# Refining a minibinder against a Burkholderiales helix-turn-helix regulator

The surface this minibinder covers is mostly helical, with exposed hydrophobic side chains bordered by charged residues and loops. It belongs to a helix-turn-helix transcriptional regulator from Burkholderiales, and all three helices of the 94-residue binder reach it. The structures and binding outcomes described here are computational estimates, and none has been measured.

Target sequence: MLREERKKLRNEPPKNLTAHEYAIAIEVALKREIGASRHAVKTLCKLTNASERTVQNWLAGVRGPSAVHLILLAQNFSSVRSTIMFLSGQEGQYAVGSEIIVDLLFEAIALLTQQ

Starting binder: SRKERKKLVKLLKEMVIEGFEMIGKNLPPSERMGAFRKLIKIWERLKELEKEEDKDKYKEIKKKLKKALPEIKKEMPGEFQELMDEMEEIVNKS

Predicted starting complex, target first:
């Protein structure tokens, strides 16, 4: 059952990455590394020299970082580096026995998206 | 309750954040963009659910999670166990 959901993933999405998808990917990467607290906002401002509004937009998934800001974030956060590698189609070796974990995450979350 | 809903959504968001990290490490290349896009849709739905005030909709989601979580918890790695315990505590309350 969960494996059938994974098989469907291969043929459904459009090929081109959208700006919205990019923004959410970076939002998630930042939240994994540093969270979204007031402290996180201040830290990101210091690291990138971006305004608080700009950083808040990154953390809300409203707008992805510019190229220069993305490079600064990648210098400081491994999740951002991994996200860039993933989005650019470049990835390392993997992936042993963990397909079941991904399937379970999808199933658990899919229950929440039913209407 | 409203605080309960927000806590449950926060826990689900944390699980999804881990899911984004795991797809690059744990799926073959041919499946990664599809999984990524599904996680995007789920993430958007969680943001909507966080703002949703229809308690019947929340109650249904809570009921579905209560039914599903025990099996999911058995399959999850140890680093997820505390998160899953917190979700179970929420969904098992009356």
């Amino acid at each position: 059952m969960l494996r059938e959901e994974r098989k469907k993933l291969r043929n459904e999405p459009p090929k081109n990455l959208t700006a919205h998808e990019y923004a959410i990917a970076i939002e998630v990467a930042l939240k994994r590394e540093i969270g979204a607290s007031r402290h996180a906002v201040k830290t990101l401002c210091k690291l990138t020299n971006a305004s608080e509004r700009t950083v808040q937009n990154w953390l809300a998934g409203v707008r992805g970082p510019s190229a220069v800001h993305l490079i600064l974030l990648a210098q400081n956060f491994s999740s951002v580096r991994s996200t860039i590698m993933f989005l650019s189609g470049q990835e390392g070796q993997y992936a042993v026995g963990s397909e079941i974990i991904v399937d379970l995450l999808f199933e658990a979350i899919a229950l929440l998206t039913q209407q | 309750s409203r605080k309960e809903r927000k806590k449950l959504v926060k826990l689900l968001k944390e699980m999804v954040i881990e899911g984004f990290e795991m797809i690059g490490k744990n799926l073959p290349p041919s499946e990664r963009m599809g999984a990524f896009r599904k996680l995007i849709k789920i993430w958007e739905r969680l943001k909507e659910l966080e703002k949703e005030e229809d308690k019947d909709k929340y109650k249904e989601i809570k009921k579905k999670l209560k039914k599903a979580l025990p099996e999911i918890k058995k399959e999850m790695p140890g680093e997820f166990q505390e998160l899953m315990d917190e979700m179970e505590e929420i969904v098992n309350k009356s």

At the start, binder F36 sits among target L17, E21, A25, F86 and L87, while binder W43 lies against target I24, E27, V28 and K31. The target's C-terminal helix, from S98 to T113, meets mostly hydrophobic binder side chains. Every edit below is in the binder, and each variant is built on and compared with the best design so far.

## 1. N26Y and R45Q

The variant with N26Y in helix 1 and R45Q in helix 2 outperforms the starting design in silico. Binder N26 hydrogen bonds to target S98 and touches V102. Tyrosine gives up that bond and rests against target A95, S98 and I101, while glutamine keeps arginine's contact with target T113. The ring's broader surface may be the benefit, but the two edits are not tested separately. Both are carried forward.

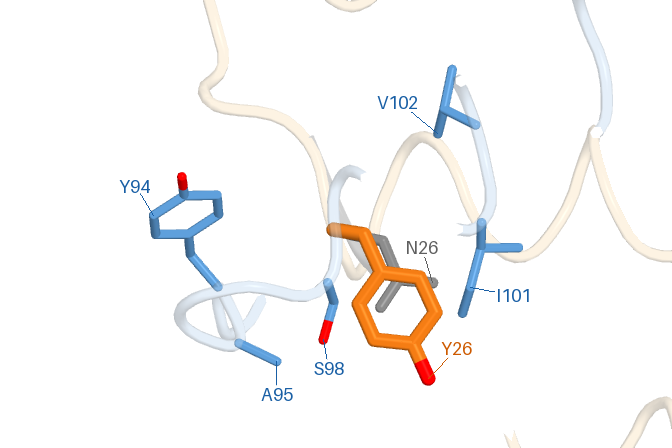
Binder edit N26Y is shown beside target A95, S98, I101 and V102, with the old side chain gray, the new one orange and target residues blue. Here and below, any dashes link polar atoms that lie close in one sampled model; a bond that most other predictions lack is treated as absent in the text.

## 2. L12F

With L12F alone, in helix 1, the binder is predicted to bind more tightly. Leucine reaches target L112, whereas phenylalanine meets both I109 and L112. Nearby, binder L49 and A68 gain contacts with target L112 and L111, respectively. The larger side chain probably covers this hydrophobic end of the target helix more fully. F12 joins the best design so far.

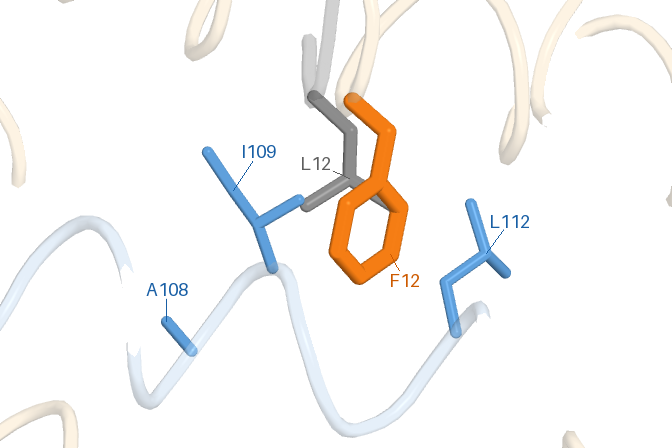
Binder edit L12F is shown with target A108, I109 and L112.

## 3. E18D, R37K, E44Q and L46E

Combining E18D in helix 1 with R37K, E44Q and L46E in helix 2 ranks far worse. The variant cannot be placed reliably on the target, so only the old contacts offer clues. Binder E18 and R37 form salt bridges with target R32 and E21, respectively, and binder E44 hydrogen bonds to target H20. L46E puts a charge where leucine touches target L112, a plausible cost, though any of the edits could contribute. None is kept.

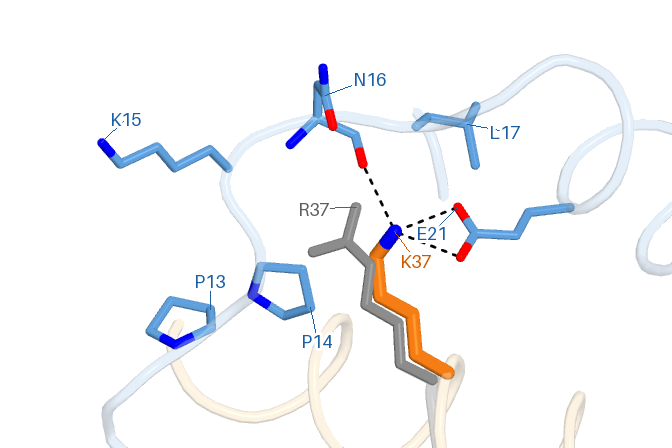
Binder edit R37K is shown with target K15, N16 and E21.

## 4. E44K and E75F

The pairing of E44K in helix 2 and E75F in helix 3 underperforms in silico. Lysine still touches target I24 but loses glutamate's hydrogen bond to target H20. Binder position 75 contacts target L104 with either side chain. The lost bond is a reasonable suspect, since a charged lysine cannot accept a hydrogen bond from histidine. Both edits are dropped.

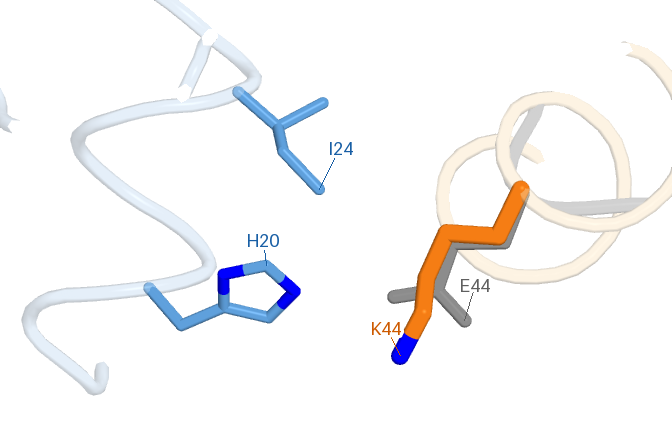
Binder edit E44K appears beside target H20 and I24.

## 5. E44D and I72S

Together, E44D in helix 2 and I72S in helix 3 are predicted to be severely damaging. Aspartate preserves the bond to target H20 but no longer reaches I24. Binder I72 lies against target A108 and L111, while the small, polar serine only grazes L111. Lost hydrophobic coverage may explain the decline, although neither edit is isolated. The best design so far is unchanged.

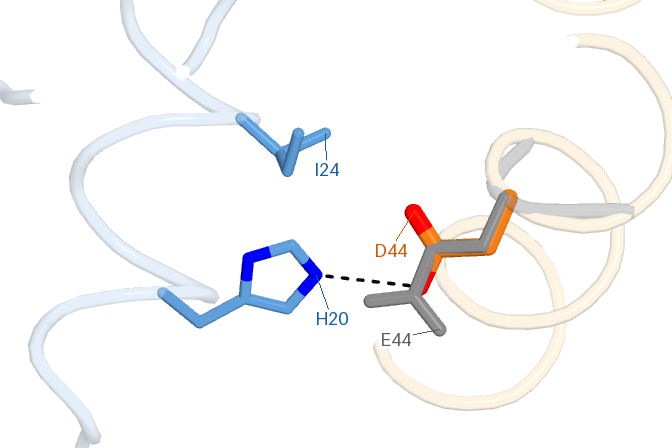
Binder edit E44D is drawn with target H20 and I24.

## 6. S30D, E31Y, G34L and Q45T

This variant carries S30D, E31Y, G34L and Q45T, all in helix 2, and ranks much worse. Binder E31 forms salt bridges with target R6 and R10, whereas tyrosine merely brushes target E99. Binder D30 and L34 find no lasting partner, binder T45 touches target I109 and T113, and the binder shifts on the target. Removing an acid from beside these arginines is probably costly, and leucine may not fit in glycine's place. The edits are discarded.

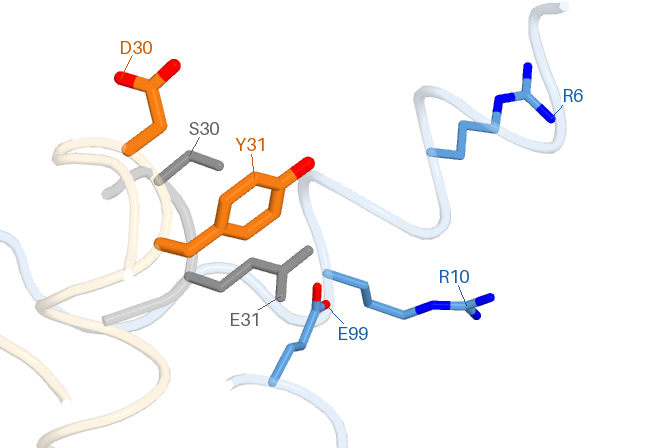
Binder edits E31Y and S30D are shown with target R6, R10 and E99.

## 7. R37Y and L49I

With R37Y and L49I in helix 2, the binder is predicted to bind far more weakly. No dependable model of the complex emerges. Beforehand, binder R37 bonds to the backbone of target K15 and pairs with target E21, while binder L49 touches target L112. Tyrosine cannot form that salt bridge, which makes it the likelier cause, though isoleucine's branching could also matter. Neither edit is retained.

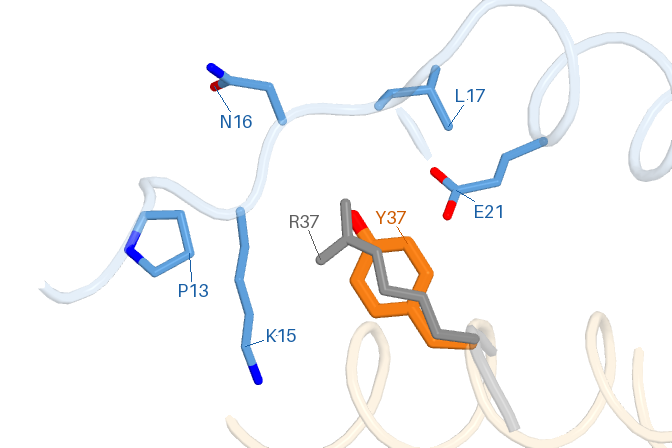
Binder edit R37Y appears with target K15, N16, L17 and E21.

## 8. L27M

The single edit L27M, in the loop after helix 1, underperforms by a wide margin in silico. Leucine contacts target E99 and V102, but methionine keeps only V102. Binder E31 also loses its salt bridge to target R6 and lies near the like-charged target E99. Leucine's branched shape may hold this corner in an arrangement that flexible methionine does not. L27 stays.

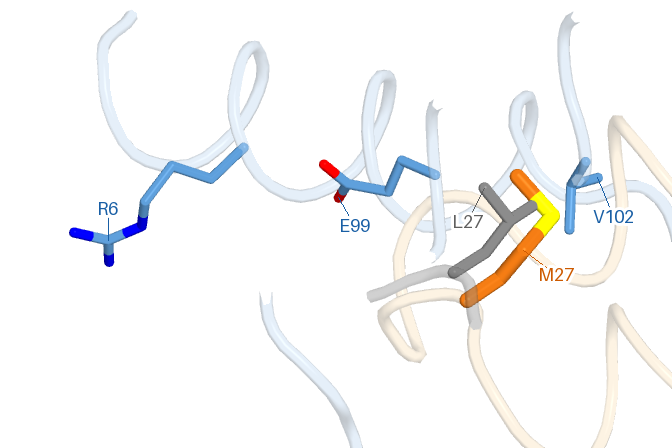
Binder edit L27M is shown with target R6, E99 and V102.

## 9. R32K

On its own, R32K in helix 2 ranks worse. Both side chains are positive and both lean on target F86, so the direct contact does not explain the result. Elsewhere, binder K25 loses a backbone hydrogen bond to target A95 and binder P29 parts from target E91, suggesting a local rearrangement. The binder keeps its arginine.

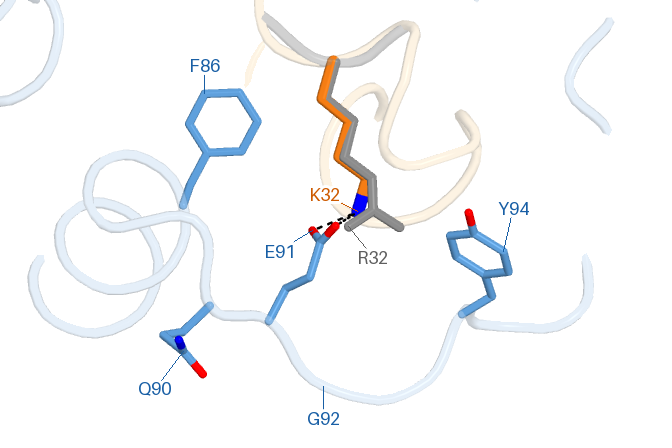
Binder edit R32K is drawn with target F86, E91 and G92.

## 10. E21D, I40V, K64R and E75K

The combination of E21D in helix 1, I40V in helix 2, and K64R and E75K in helix 3 is predicted to be advantageous. Binder D21 retains the salt bridge to target R32, and binder V40 and K75 keep their predecessors' contacts with target I24 and L104, respectively.

The clearest change is at binder position 64. Lysine scarcely reaches target Q114, whereas arginine lies against it and hydrogen bonds to the backbone of target L111 and Q114. Arginine's broad donor group suits the exposed carbonyls at a helix end, which may explain the gain, although no variant isolates it. All four edits enter the best design so far.

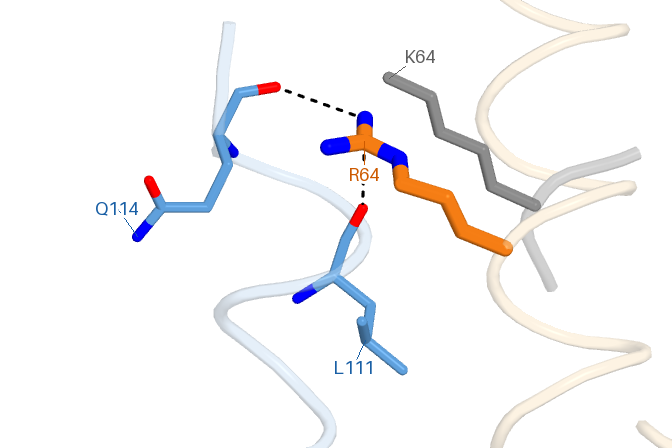
Binder edit K64R is shown beside target L111 and Q114.

## 11. F12K, R32W, M33V and Q45N

Adding F12K in helix 1 and R32W, M33V and Q45N in helix 2 is predicted to be highly damaging. The new contacts are too uncertain to describe. Lysine brings a charge to the position facing hydrophobic target I109 and L112. Before the edits, binder R32 and M33 both touch target F86, and the arginine also bonds to the backbone of target G92. Either site could be disrupted, and the set is rejected.

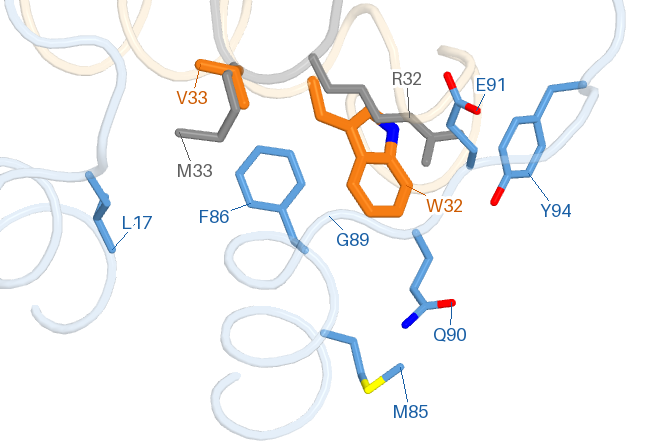
Binder edits R32W and M33V appear with target M85, F86, E91 and Y94.

## 12. F12Y and R64A

A binder with F12Y in helix 1 and R64A in helix 3 is predicted to bind more weakly. Tyrosine keeps the contacts with target I109 and L112 and adds a hydrogen bond to the backbone of target A108. Alanine touches target L111 but forfeits arginine's backbone bonds. That loss may outweigh the new bond, or the hydroxyl may be costly to bury. The binder keeps F12 and R64.

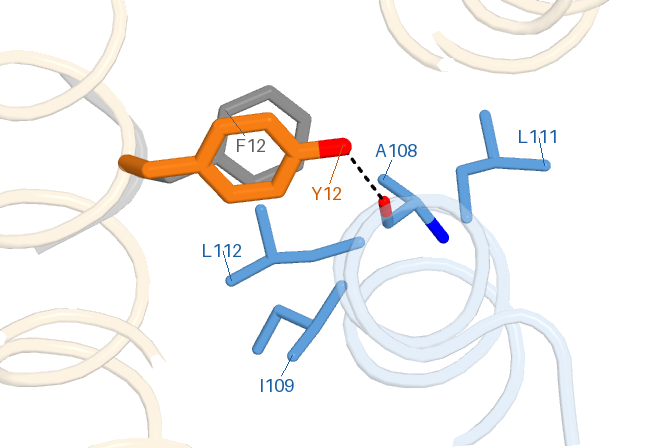
Binder edit F12Y is drawn with target A108, I109, L111 and L112.

## 13. P28D, A35V, F36D and Q45Y

The variant combining P28D in the first loop with A35V, F36D and Q45Y in helix 2 ranks far worse. Its position on the target is unresolved. Binder F36 normally fills the site around target L17, A25, F86 and L87. Aspartate would leave much of it empty and bring a negative charge near target E21, making it a leading suspect. Replacing binder P28 could also disturb contacts with target Y94 and E99. Nothing is carried forward.

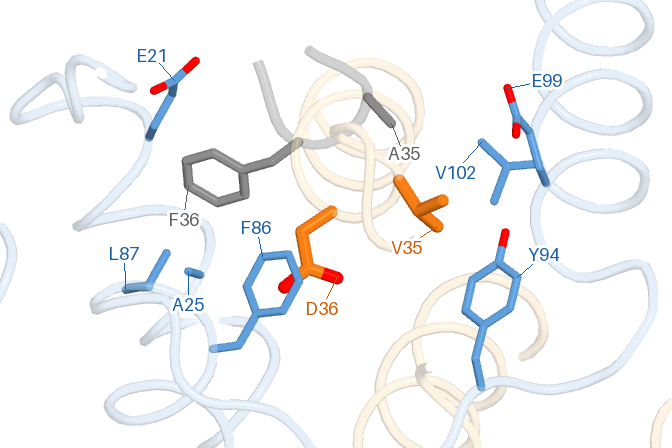
Binder edits F36D and A35V are shown with target E21, A25, F86 and L87.

## 14. D21W, I23V, L27Y and F36R

With D21W and I23V in helix 1, L27Y in the loop and F36R in helix 2, the design greatly underperforms in silico. No trustworthy complex is predicted. Arginine puts a charge at the largely hydrophobic site of binder F36, and tryptophan removes the acid paired with target R32. The other edits alter side chains touching target F86, E99 and V102, so several causes are possible. All are set aside.

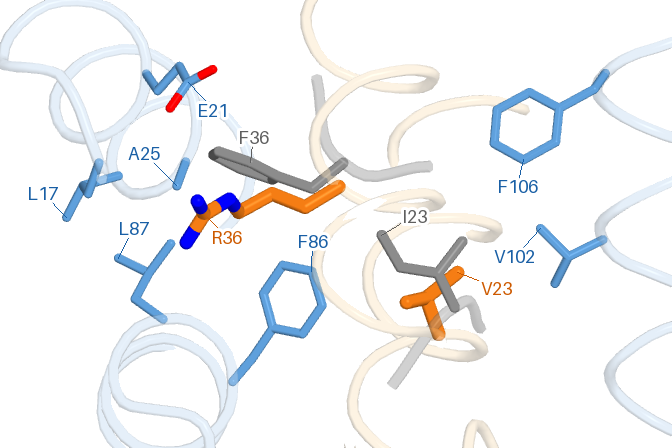
Binder edits F36R and I23V appear with target L17, A25, F86 and L87.

## 15. M15F, P28W, R37Q and R64D

Introducing M15F, P28W, R37Q and R64D, spread over the three helices and the first loop, is predicted to weaken binding sharply. The variant has no reliable placement. Glutamine lacks the charge that pairs binder R37 with target E21, and aspartate cannot donate the hydrogen bonds of binder R64. The bulkier rings might also crowd target L105, Y94 or E99. The best design so far stands.

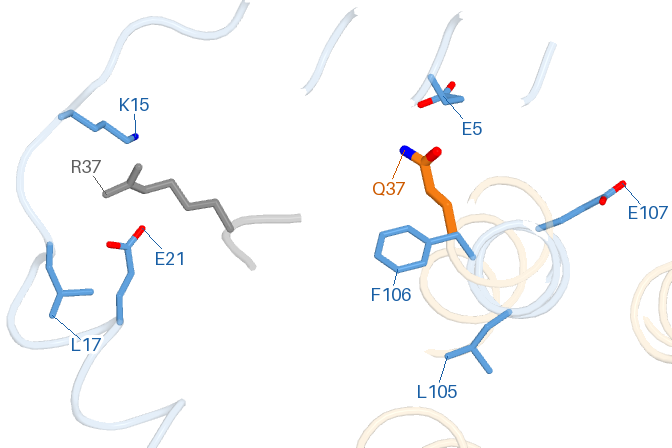
Binder edit R37Q is shown with target K15, L17 and E21, with the variant superimposed on the earlier design's pose.

## 16. F12W, V16E, R32N and L39W

The variant with F12W and V16E in helix 1 and R32N and L39W in helix 2 ranks much worse. Binder F12 and V16 both contact target I109, and neither replacement does. Asparagine still touches target F86 but lacks the bond to target G92. Binder position 39 trades target F106 for I24 and V28 as the binder shifts. Added bulk and charge at hydrophobic positions probably upset the fit. These edits are not adopted.

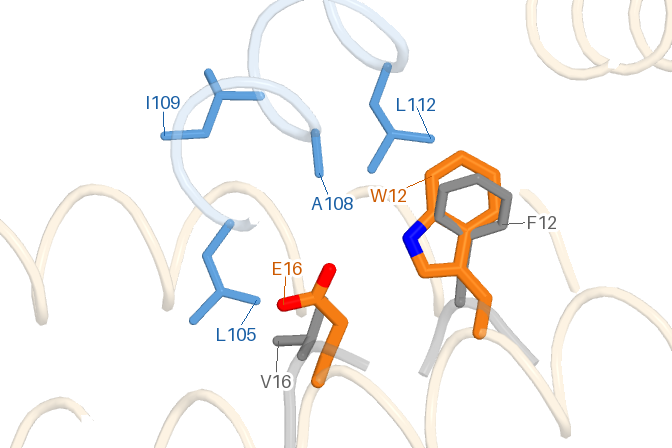
Binder edits F12W and V16E are drawn with target L105, A108, I109 and L112.

## What this target wants from a binder

The overall best is variant 10, which carries L12F, E21D, N26Y, I40V, R45Q, K64R and E75K. It ranks far better than the start, and its interface is predicted with confidence.

Final binder: SRKERKKLVKLFKEMVIEGFDMIGKYLPPSERMGAFRKLVKIWEQLKELEKEEDKDKYKEIKKRLKKALPEIKKKMPGEFQELMDEMEEIVNKS

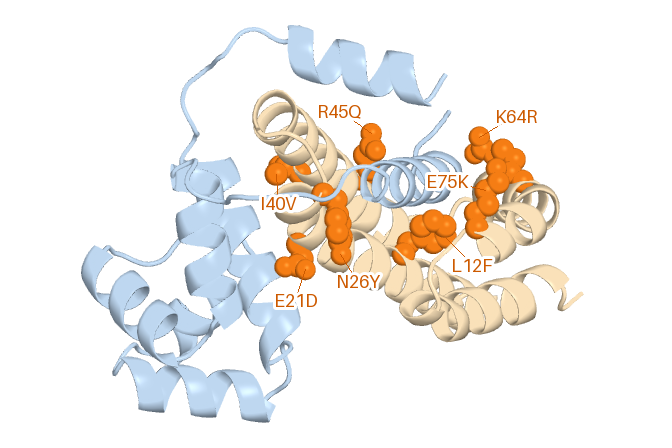
The final complex shows the target in pale blue and the binder in pale orange, with side chains that differ from the start as orange spheres.

The predictions favor broad hydrophobic coverage. Phenylalanine at binder position 12, against target I109 and L112, is the only gain traced to a single edit. Leucine at binder position 27 is strongly preferred to methionine. Combined edits suggest keeping binder F36 in its hydrophobic site and binder V16, L39 and I72 along the target's C-terminal helix. Binder Y26 belongs to a favorable pair, while binder W43 is well embedded but untested.

Around that core, the predictions favor matched polar partners. Binder arginines at 32, 37 and 64 donate hydrogen bonds to the target backbone, though only position 32 is tested alone. Binder acids at 18 and 21 face target R32, binder E31 pairs with target R6 and R10, and binder E44 bonds to target H20.

The predictions argue against charges at hydrophobic binder positions 12, 16, 36 and 46, and against removing those polar partners, although this evidence comes mostly from combined edits. Even conservative swaps deserve caution, as L27M and R32K are each predicted to be damaging.